# Fitting a nanobody to the helices of a DUF1878 protein

A helical surface that mixes hydrocarbon with charge poses a chemical problem: a binder must cover the nonpolar patches without stripping water from polar groups that then find no partner. The site considered here, on a DUF1878 domain-containing protein from Bacilli, sets leucine, isoleucine and tyrosine among acidic and amide side chains. All structures and binding changes below are computed, not measured.

Target sequence: MLRLKSEELITLLYHLSIMRKPFKKGIKKKHSKAEVKDFVATYQSILDKLEEVDQEAELHEINLENDEIELLRSFLPWYIGELEAEINEEQQQGLDILKTINHMLLIPA

Starting nanobody: QVQLVESGGGLVQPGGSLRLSCAASGINFFILYMGWYRQAPGKQRELVARSSFSGRTKYADSVKGRFTISRDNDKSTVYLQMNSLKPEDTAVYYCNIEYYRPGQARLFDSWGQGTQVTVSS

Here is the predicted structure of the unmutated complex.
């Protein structure tokens, strides 16, 4: 179970939303058509779960399946690395939040 | 500054159709949700339909099967196709967006000015 504050939820949702198309393009280069379909469905399931929560609540509980957790564990370290290469001061809070979420995913349930 | 431009309202007979549109413009924002609310005289504003950036939709029970929301993310535009219109659909329809601004970990919202839809025999 992933427990997110509102700012963490919104930050994760934003970054996954903007990266949906780049993610699909990237995995098409390395995977079969069937595998791409599965990864895209998993990515979309994560988005759907984040979009279902009440954005006005202070704490959100997100029940992720094992394949969703593994996708995030693969995606976030790579994405954090990309952001670190180009981030400016205004975006540092978002980067720190993504690092916090990444650490949460490393902790066994 | 986020600006919303609504269009497509008007007068129509029962059973008729209308298509509403709402285009958002501005810089430094990302729209997570776009949707339509309506308010009839003397009533509270109510959700009609909402679409997420990824295409997830929610509808009021009263419009399911008759109204269809769609969204063009490249144009930052949301549409509401309203079919089989009834007199009880008469209201001012408001576009609403909920958006993220880079560098601010919160969700902002903005409302259109509203467009009148009148369904009368």
């Amino acid at each position: 179970m992933l427990r997110l504050k509102s700012e963490e939820l919104i930050t994760l949702l934003y970054h996954l939303s903007i990266m949906r198309k780049p993610f699909k393009k990237g995995i098409k280069k390395k995977h079969s058509k069937a595998e791409v379909k599965d990864f895209v469905a998993t990515y979309q399931s994560i988005l759907d779960k984040l979009e279902e929560v009440d954005q006005e609540a202070e704490l959100h509980e997100i029940n992720l399946e094992n394949d969703e957790i593994e996708l995030l564990r693969s995606f976030l370290p790579w994405y954090i690395g990309e952001l670190e290469a180009e981030i400016n001061e205004e975006q540092q809070q978002g980067l720190d939040i993504l690092k916090t979420i990444n650490h949460m995913l490393l902790i066994p349930a | 500054q986020v600006q919303l431009v609504e269009s497509g309202g008007g007068l129509v007979q029962p059973g008729g159709s209308l298509r509403l549109s709402c285009a958002a413009s501005g810089i430094n924002f990302f729209i997570l949700y776009m949707g339509w609310y309506r308010q009839a005289p003397g009533k509270q504003r109510e959700l009609v339909a909402r679409s997420s950036f990824s295409g997830r939709t929610k509808y009021a029970d009263s419009v399911k099967g008759r109204f269809t929301i769609s969204r063009d993310n490249d144009k930052s535009t949301v549409y509401l196709q309203m079919n089989s219109l009834k007199p009880e659909d008469t209201a001012v329809y408001y576009c609403n967006i909920e958006y993220y601004r880079p560098g601010q970990a919160r969700l902002f919202d903005s409302w259109g000015q509203g467009t009148q839809v009148t369904v009368s025999s």

Numbering is sequential along each chain, with no antibody scheme applied. Each mutant is made from, and compared with, the reference, meaning the best design so far.

## F to Y at position 30 and R to E at position 56

Predicted engagement of the target wanes sharply in this double mutant, and no reliable pose emerges. In the reference, F30 of CDR1 rests on target Y14, S17 and I18, while R56 of CDR2 forms a salt bridge with target E52. Glutamate would face a like charge, and tyrosine adds a hydroxyl to a packed ring. Either could be responsible.

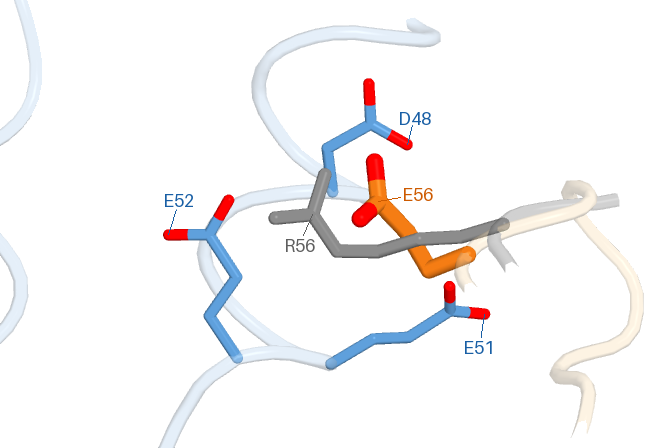
R to E at position 56 near target D48, E51 and E52, with the old side chain gray, the new one orange and target residues blue. Only one of the repeated predictions is pictured each time, with dashes for its possible hydrogen bonds; the text goes by what most predictions agree on, which may be fewer bonds.

## F to N at position 53

As a result of this mutation, predicted affinity increases. The CDR2 phenylalanine lay against target S17, whereas asparagine only grazes target S17, R20 and E51. Binder Y33 also gains contact with target L13. A small amide plausibly suits these polar neighbors better than a ring. This mutant becomes the reference.

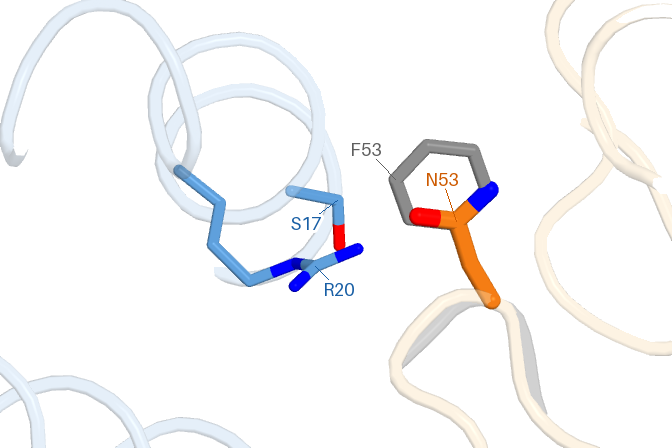
F to N at position 53, with target S17 and R20.

## R to T at position 106

If this CDR3 mutation were made, binding would probably be compromised. Both side chains merely brush target I10, so contacts do not explain the loss. Removing a positive charge near an acidic target may matter.

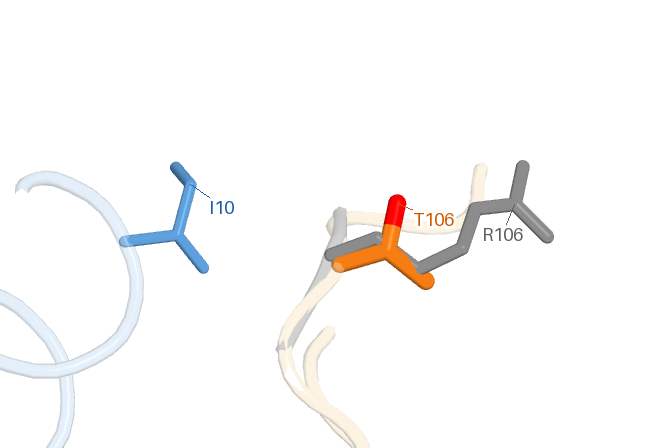
R to T at position 106, with target I10.

## S to W at position 54

Against the reference, this mutant is predicted to bind far more weakly. Binder S54 hydrogen-bonds to target Q44 and E51, but with tryptophan the complex cannot be placed with confidence. The indole probably neither fits the space nor replaces the hydroxyl's bonds.

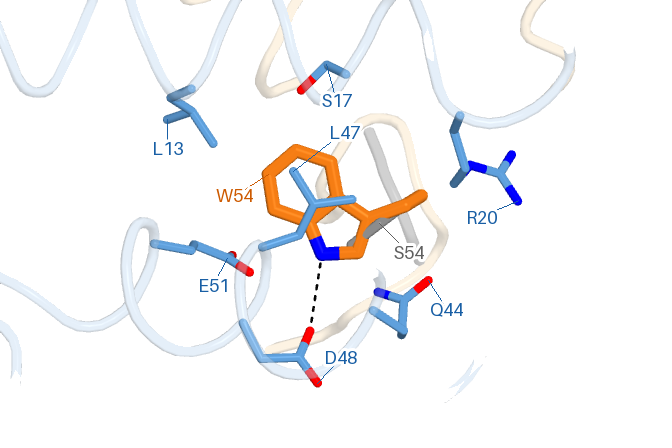
S to W at position 54, with target residues including R20, Q44 and E51.

## Y to F at position 33

On this prediction, the mutation makes binding stronger. Binder Y33 packed against target L13, E51 and Q55, hydrogen-bonding to Q55 and the E51 backbone. Phenylalanine gives up those bonds but stays against L13 and E51. In CDR3, the G103 backbone now bonds to the backbone of target E90, and the A105 backbone to target Q93. Removing the hydroxyl may let the binder settle more favorably. The mutation joins N53 in the reference.

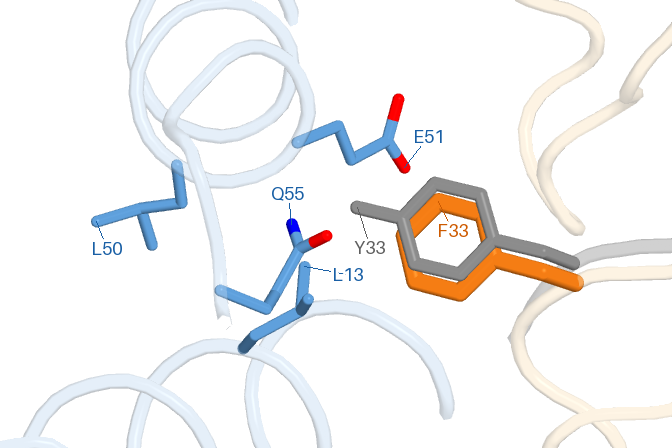
Y to F at position 33, with target L13, L50, E51 and Q55.

## F to W at position 30 and R to Y at position 56

Modelled engagement falls steeply for this pair, leaving no trustworthy pose. Tryptophan enlarges the ring that lay on target Y14, S17 and I18, and tyrosine cannot keep the salt bridge to target E52. Crowding and lost charge are both plausible causes, but again the two positions change together.

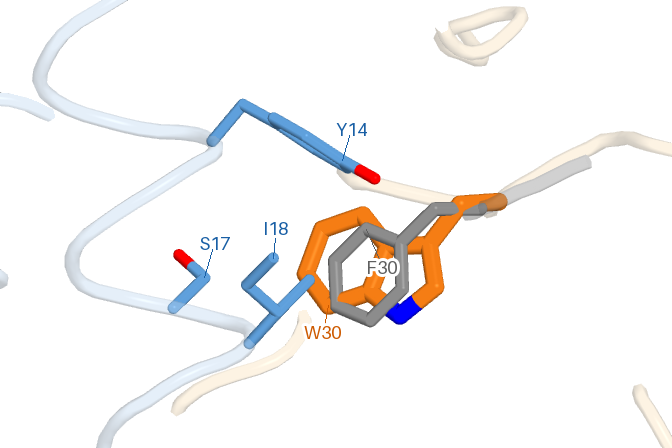
F to W at position 30, with target Y14, S17 and I18.

## L to W at position 32

With this mutation, expected affinity decreases greatly. Binder L32 sits against target L13, a simple aliphatic pairing. Tryptophan yields no dependable arrangement, suggesting that there is too little room for its rigid rings.

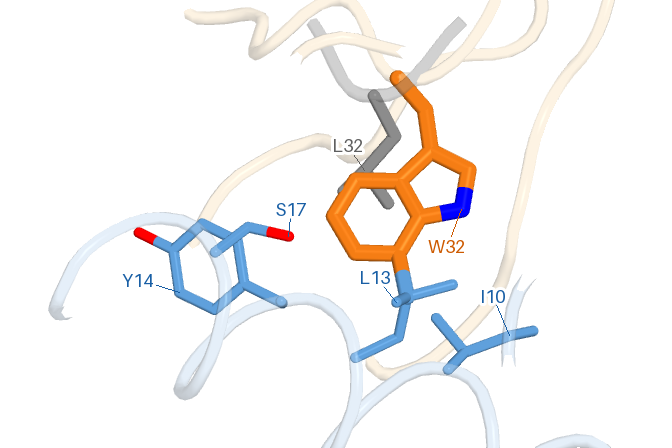
L to W at position 32, with target I10, L13, Y14 and S17.

## I to P at position 31 and P to I at position 102

If both mutations were made, binding would probably improve. Neither residue at CDR1 position 31 holds a lasting target contact. In CDR3, P102 only skimmed target Y14 and E90, whereas isoleucine packs against target E90 and Q91, presumably along their methylene groups. Binder F33 also regains contact with target Q55. Proline could stiffen CDR1, so the credit cannot be divided. Both mutations enter the reference.

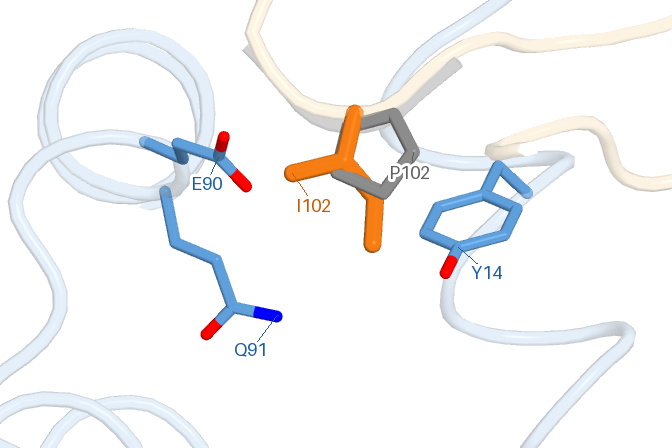
P to I at position 102, with target Y14, E90 and Q91.

## Y to K at position 100

Compared with the reference, predicted binding is much weaker. Y100 of CDR3 covers target I10 and Y14. Lysine keeps I10 but leaves Y14, hydrogen-bonding instead to target S6 and Q55. Binder F33 and R50 lose target Q55, and binder I102 loses target E90. The new polar bonds apparently cannot repay the disrupted packing.

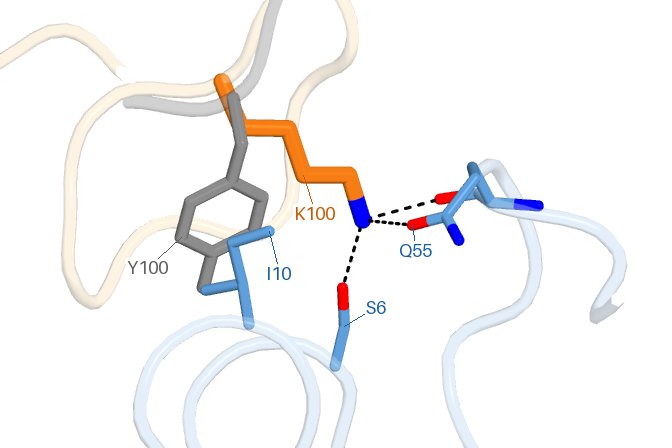
Y to K at position 100, with the old binder laid onto the new pose and target S6, I10 and Q55 drawn.

## E to K at position 98 and R to E at position 101

On this prediction, the pair weakens binding. Neither CDR3 position touches the target consistently, before or after, and net charge is unchanged. Binder A105 trades packing on target E7 for packing on target Q93, and binder R50 loses its hydrogen bond to target Q55. An indirect effect on loop shape is possible.

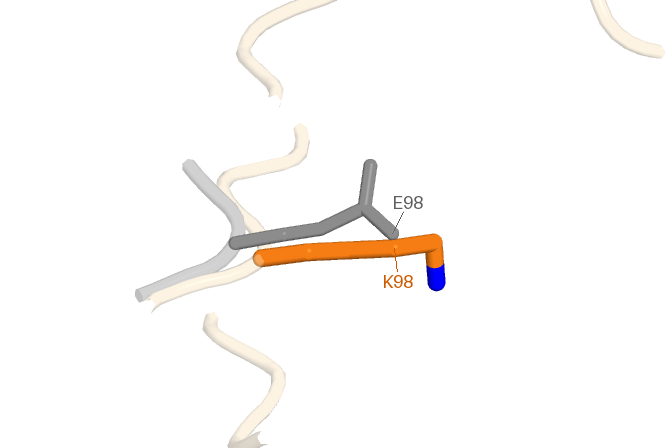
E to K at position 98, with no target residue close enough to draw.

## R to K at position 106

Predicted engagement persists essentially unchanged, and the reference keeps arginine. Lysine, like arginine, makes only glancing contact with target I10. Together with the threonine result, this suggests that a long, positive side chain is useful here.

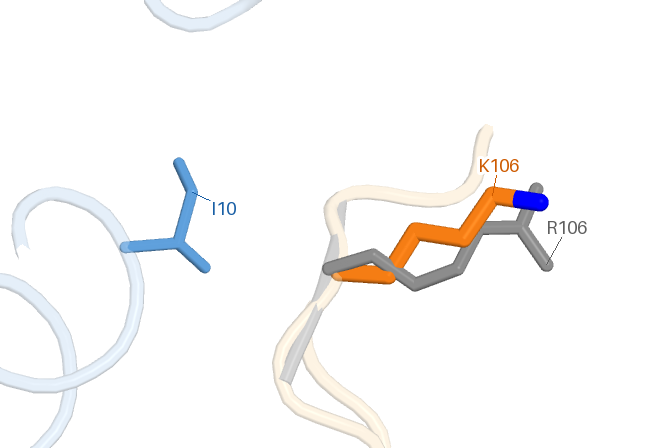
R to K at position 106, with target I10.

## Y to F at position 100

As a result of this mutation, computed affinity drops sharply. Phenylalanine retains target I10 and Y14 and adds L13, but the pose shifts. Binder G103 and A105 pick up target Y14, while binder F30 loses Y14 and I18 and binder F33 loses L13. The tyrosine hydroxyl shows no hydrogen bond to the target in the reference, yet it seems to help position the binder. A ring alone appears insufficient.

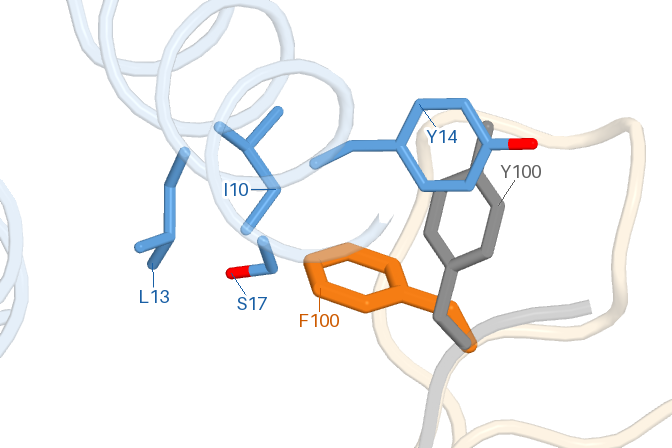
Y to F at position 100, with the old binder laid onto the new pose and target I10, L13, Y14 and S17 drawn.

## F to I at position 29

If this CDR1 mutation were made, binding would probably be severely compromised. Neither side chain stays in contact with the target, yet binder F33 and R50 lose target Q55, and binder I102 loses target E90. F29 may support the loop from within.

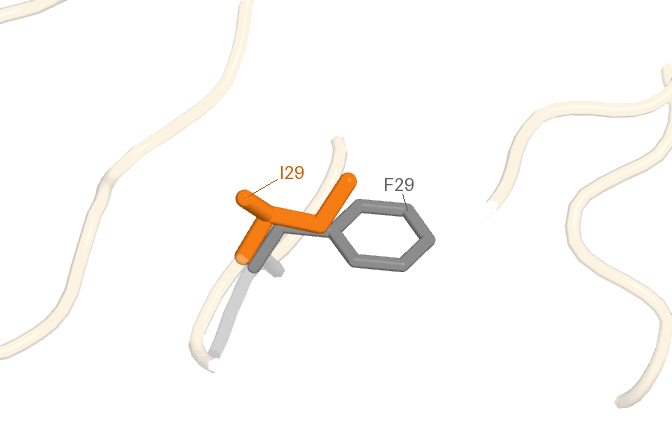
F to I at position 29, with no target residue close enough to draw.

## F to S at position 33

Relative to the reference, this mutant is expected to bind far less well. Binder F33 spans target L13, E51 and Q55, whereas serine makes no persistent contact. Hydrogen bonds from binder R50 to target Q55 and from binder A105 to target Q93 also disappear. The earlier gain from phenylalanine therefore seems to depend on keeping the ring while shedding the hydroxyl.

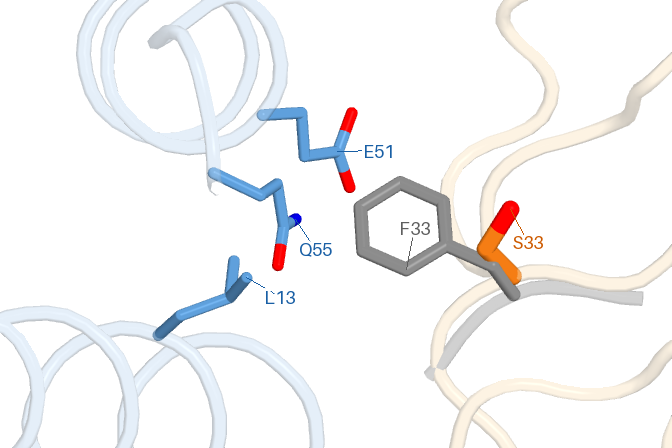
F to S at position 33, with target L13, E51 and Q55.

## R to F at position 106

On this prediction, phenylalanine makes binding weaker. It touches target I10 as lightly as arginine does, so its hydrophobic surface finds little use. Both uncharged replacements fare worse while lysine holds level, which points to charge more than size.

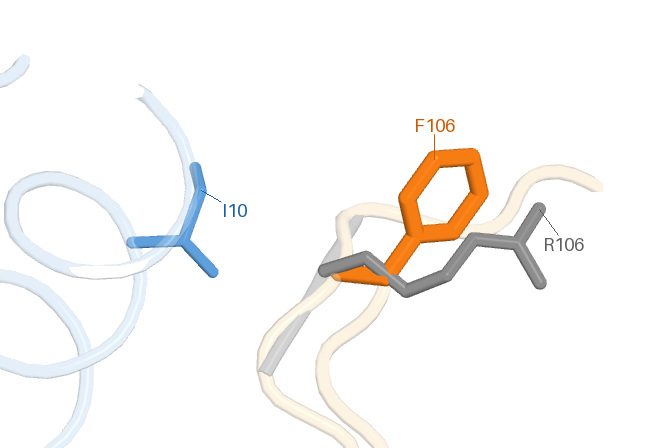
R to F at position 106, with target I10.

## G to M at position 103

Modelled engagement of the target wanes in this mutant. Methionine packs against target E90, but glycine's backbone hydrogen bond to that residue is gone. Binder L32 gains target I10 and binder Y100 bonds to target T11, while binder F33 and R50 lose target Q55 and binder A105 loses target E7. Glycine may permit a backbone geometry that methionine disfavors.

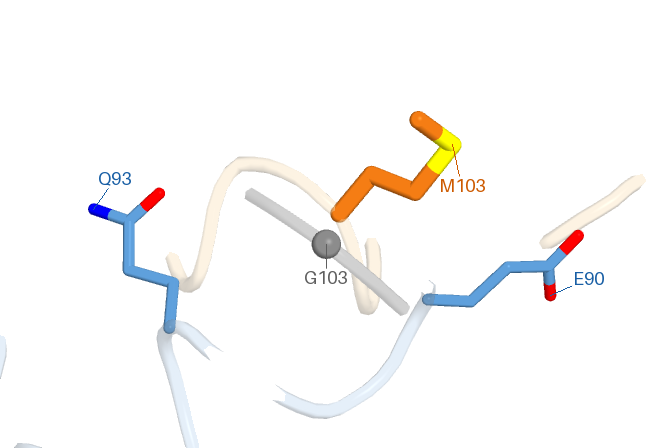
G to M at position 103, with target E90 and Q93.

## The resulting design

The best design carries I to P at position 31, Y to F at position 33, F to N at position 53 and P to I at position 102. It is predicted to bind far better than the starting nanobody, with a confidently modelled interface.

Final sequence: QVQLVESGGGLVQPGGSLRLSCAASGINFFPLFMGWYRQAPGKQRELVARSSNSGRTKYADSVKGRFTISRDNDKSTVYLQMNSLKPEDTAVYYCNIEYYRIGQARLFDSWGQGTQVTVSS

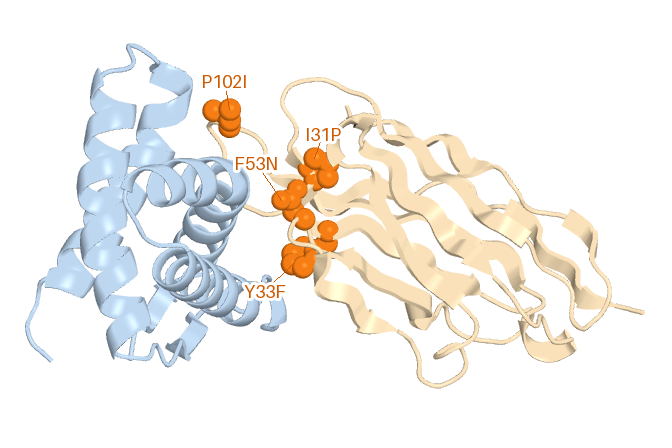
The final complex, with the target pale blue, the binder pale orange and side chains that differ from the start as orange spheres.

## What this target wants from a binder

The predictions favor closely fitted nonpolar side chains over target I10, L13, Y14 and I18, supplied by binder F30, L32, F33, Y100 and L107. Position 33 does best with phenylalanine, whereas position 100 prefers tyrosine.

On the polar side, they favor asparagine at binder position 53 and a small hydrogen-bonding serine at 54. The final model also pairs binder S52 with target E51, binder R50 with target Q55, and binder R56 with target D48 and E52. Near target E90, Q91 and Q93, the favored CDR3 has I102, introduced together with P31, and backbone hydrogen bonds from G103 and A105. Position 106 prefers a positive charge.

The predictions argue against tryptophan at binder positions 32 and 54, serine at 33, methionine at 103, and the paired replacements tried at 30 and 56. They also caution against treating noncontact residues as free to change, as F29 and the E98 and R101 pair illustrate.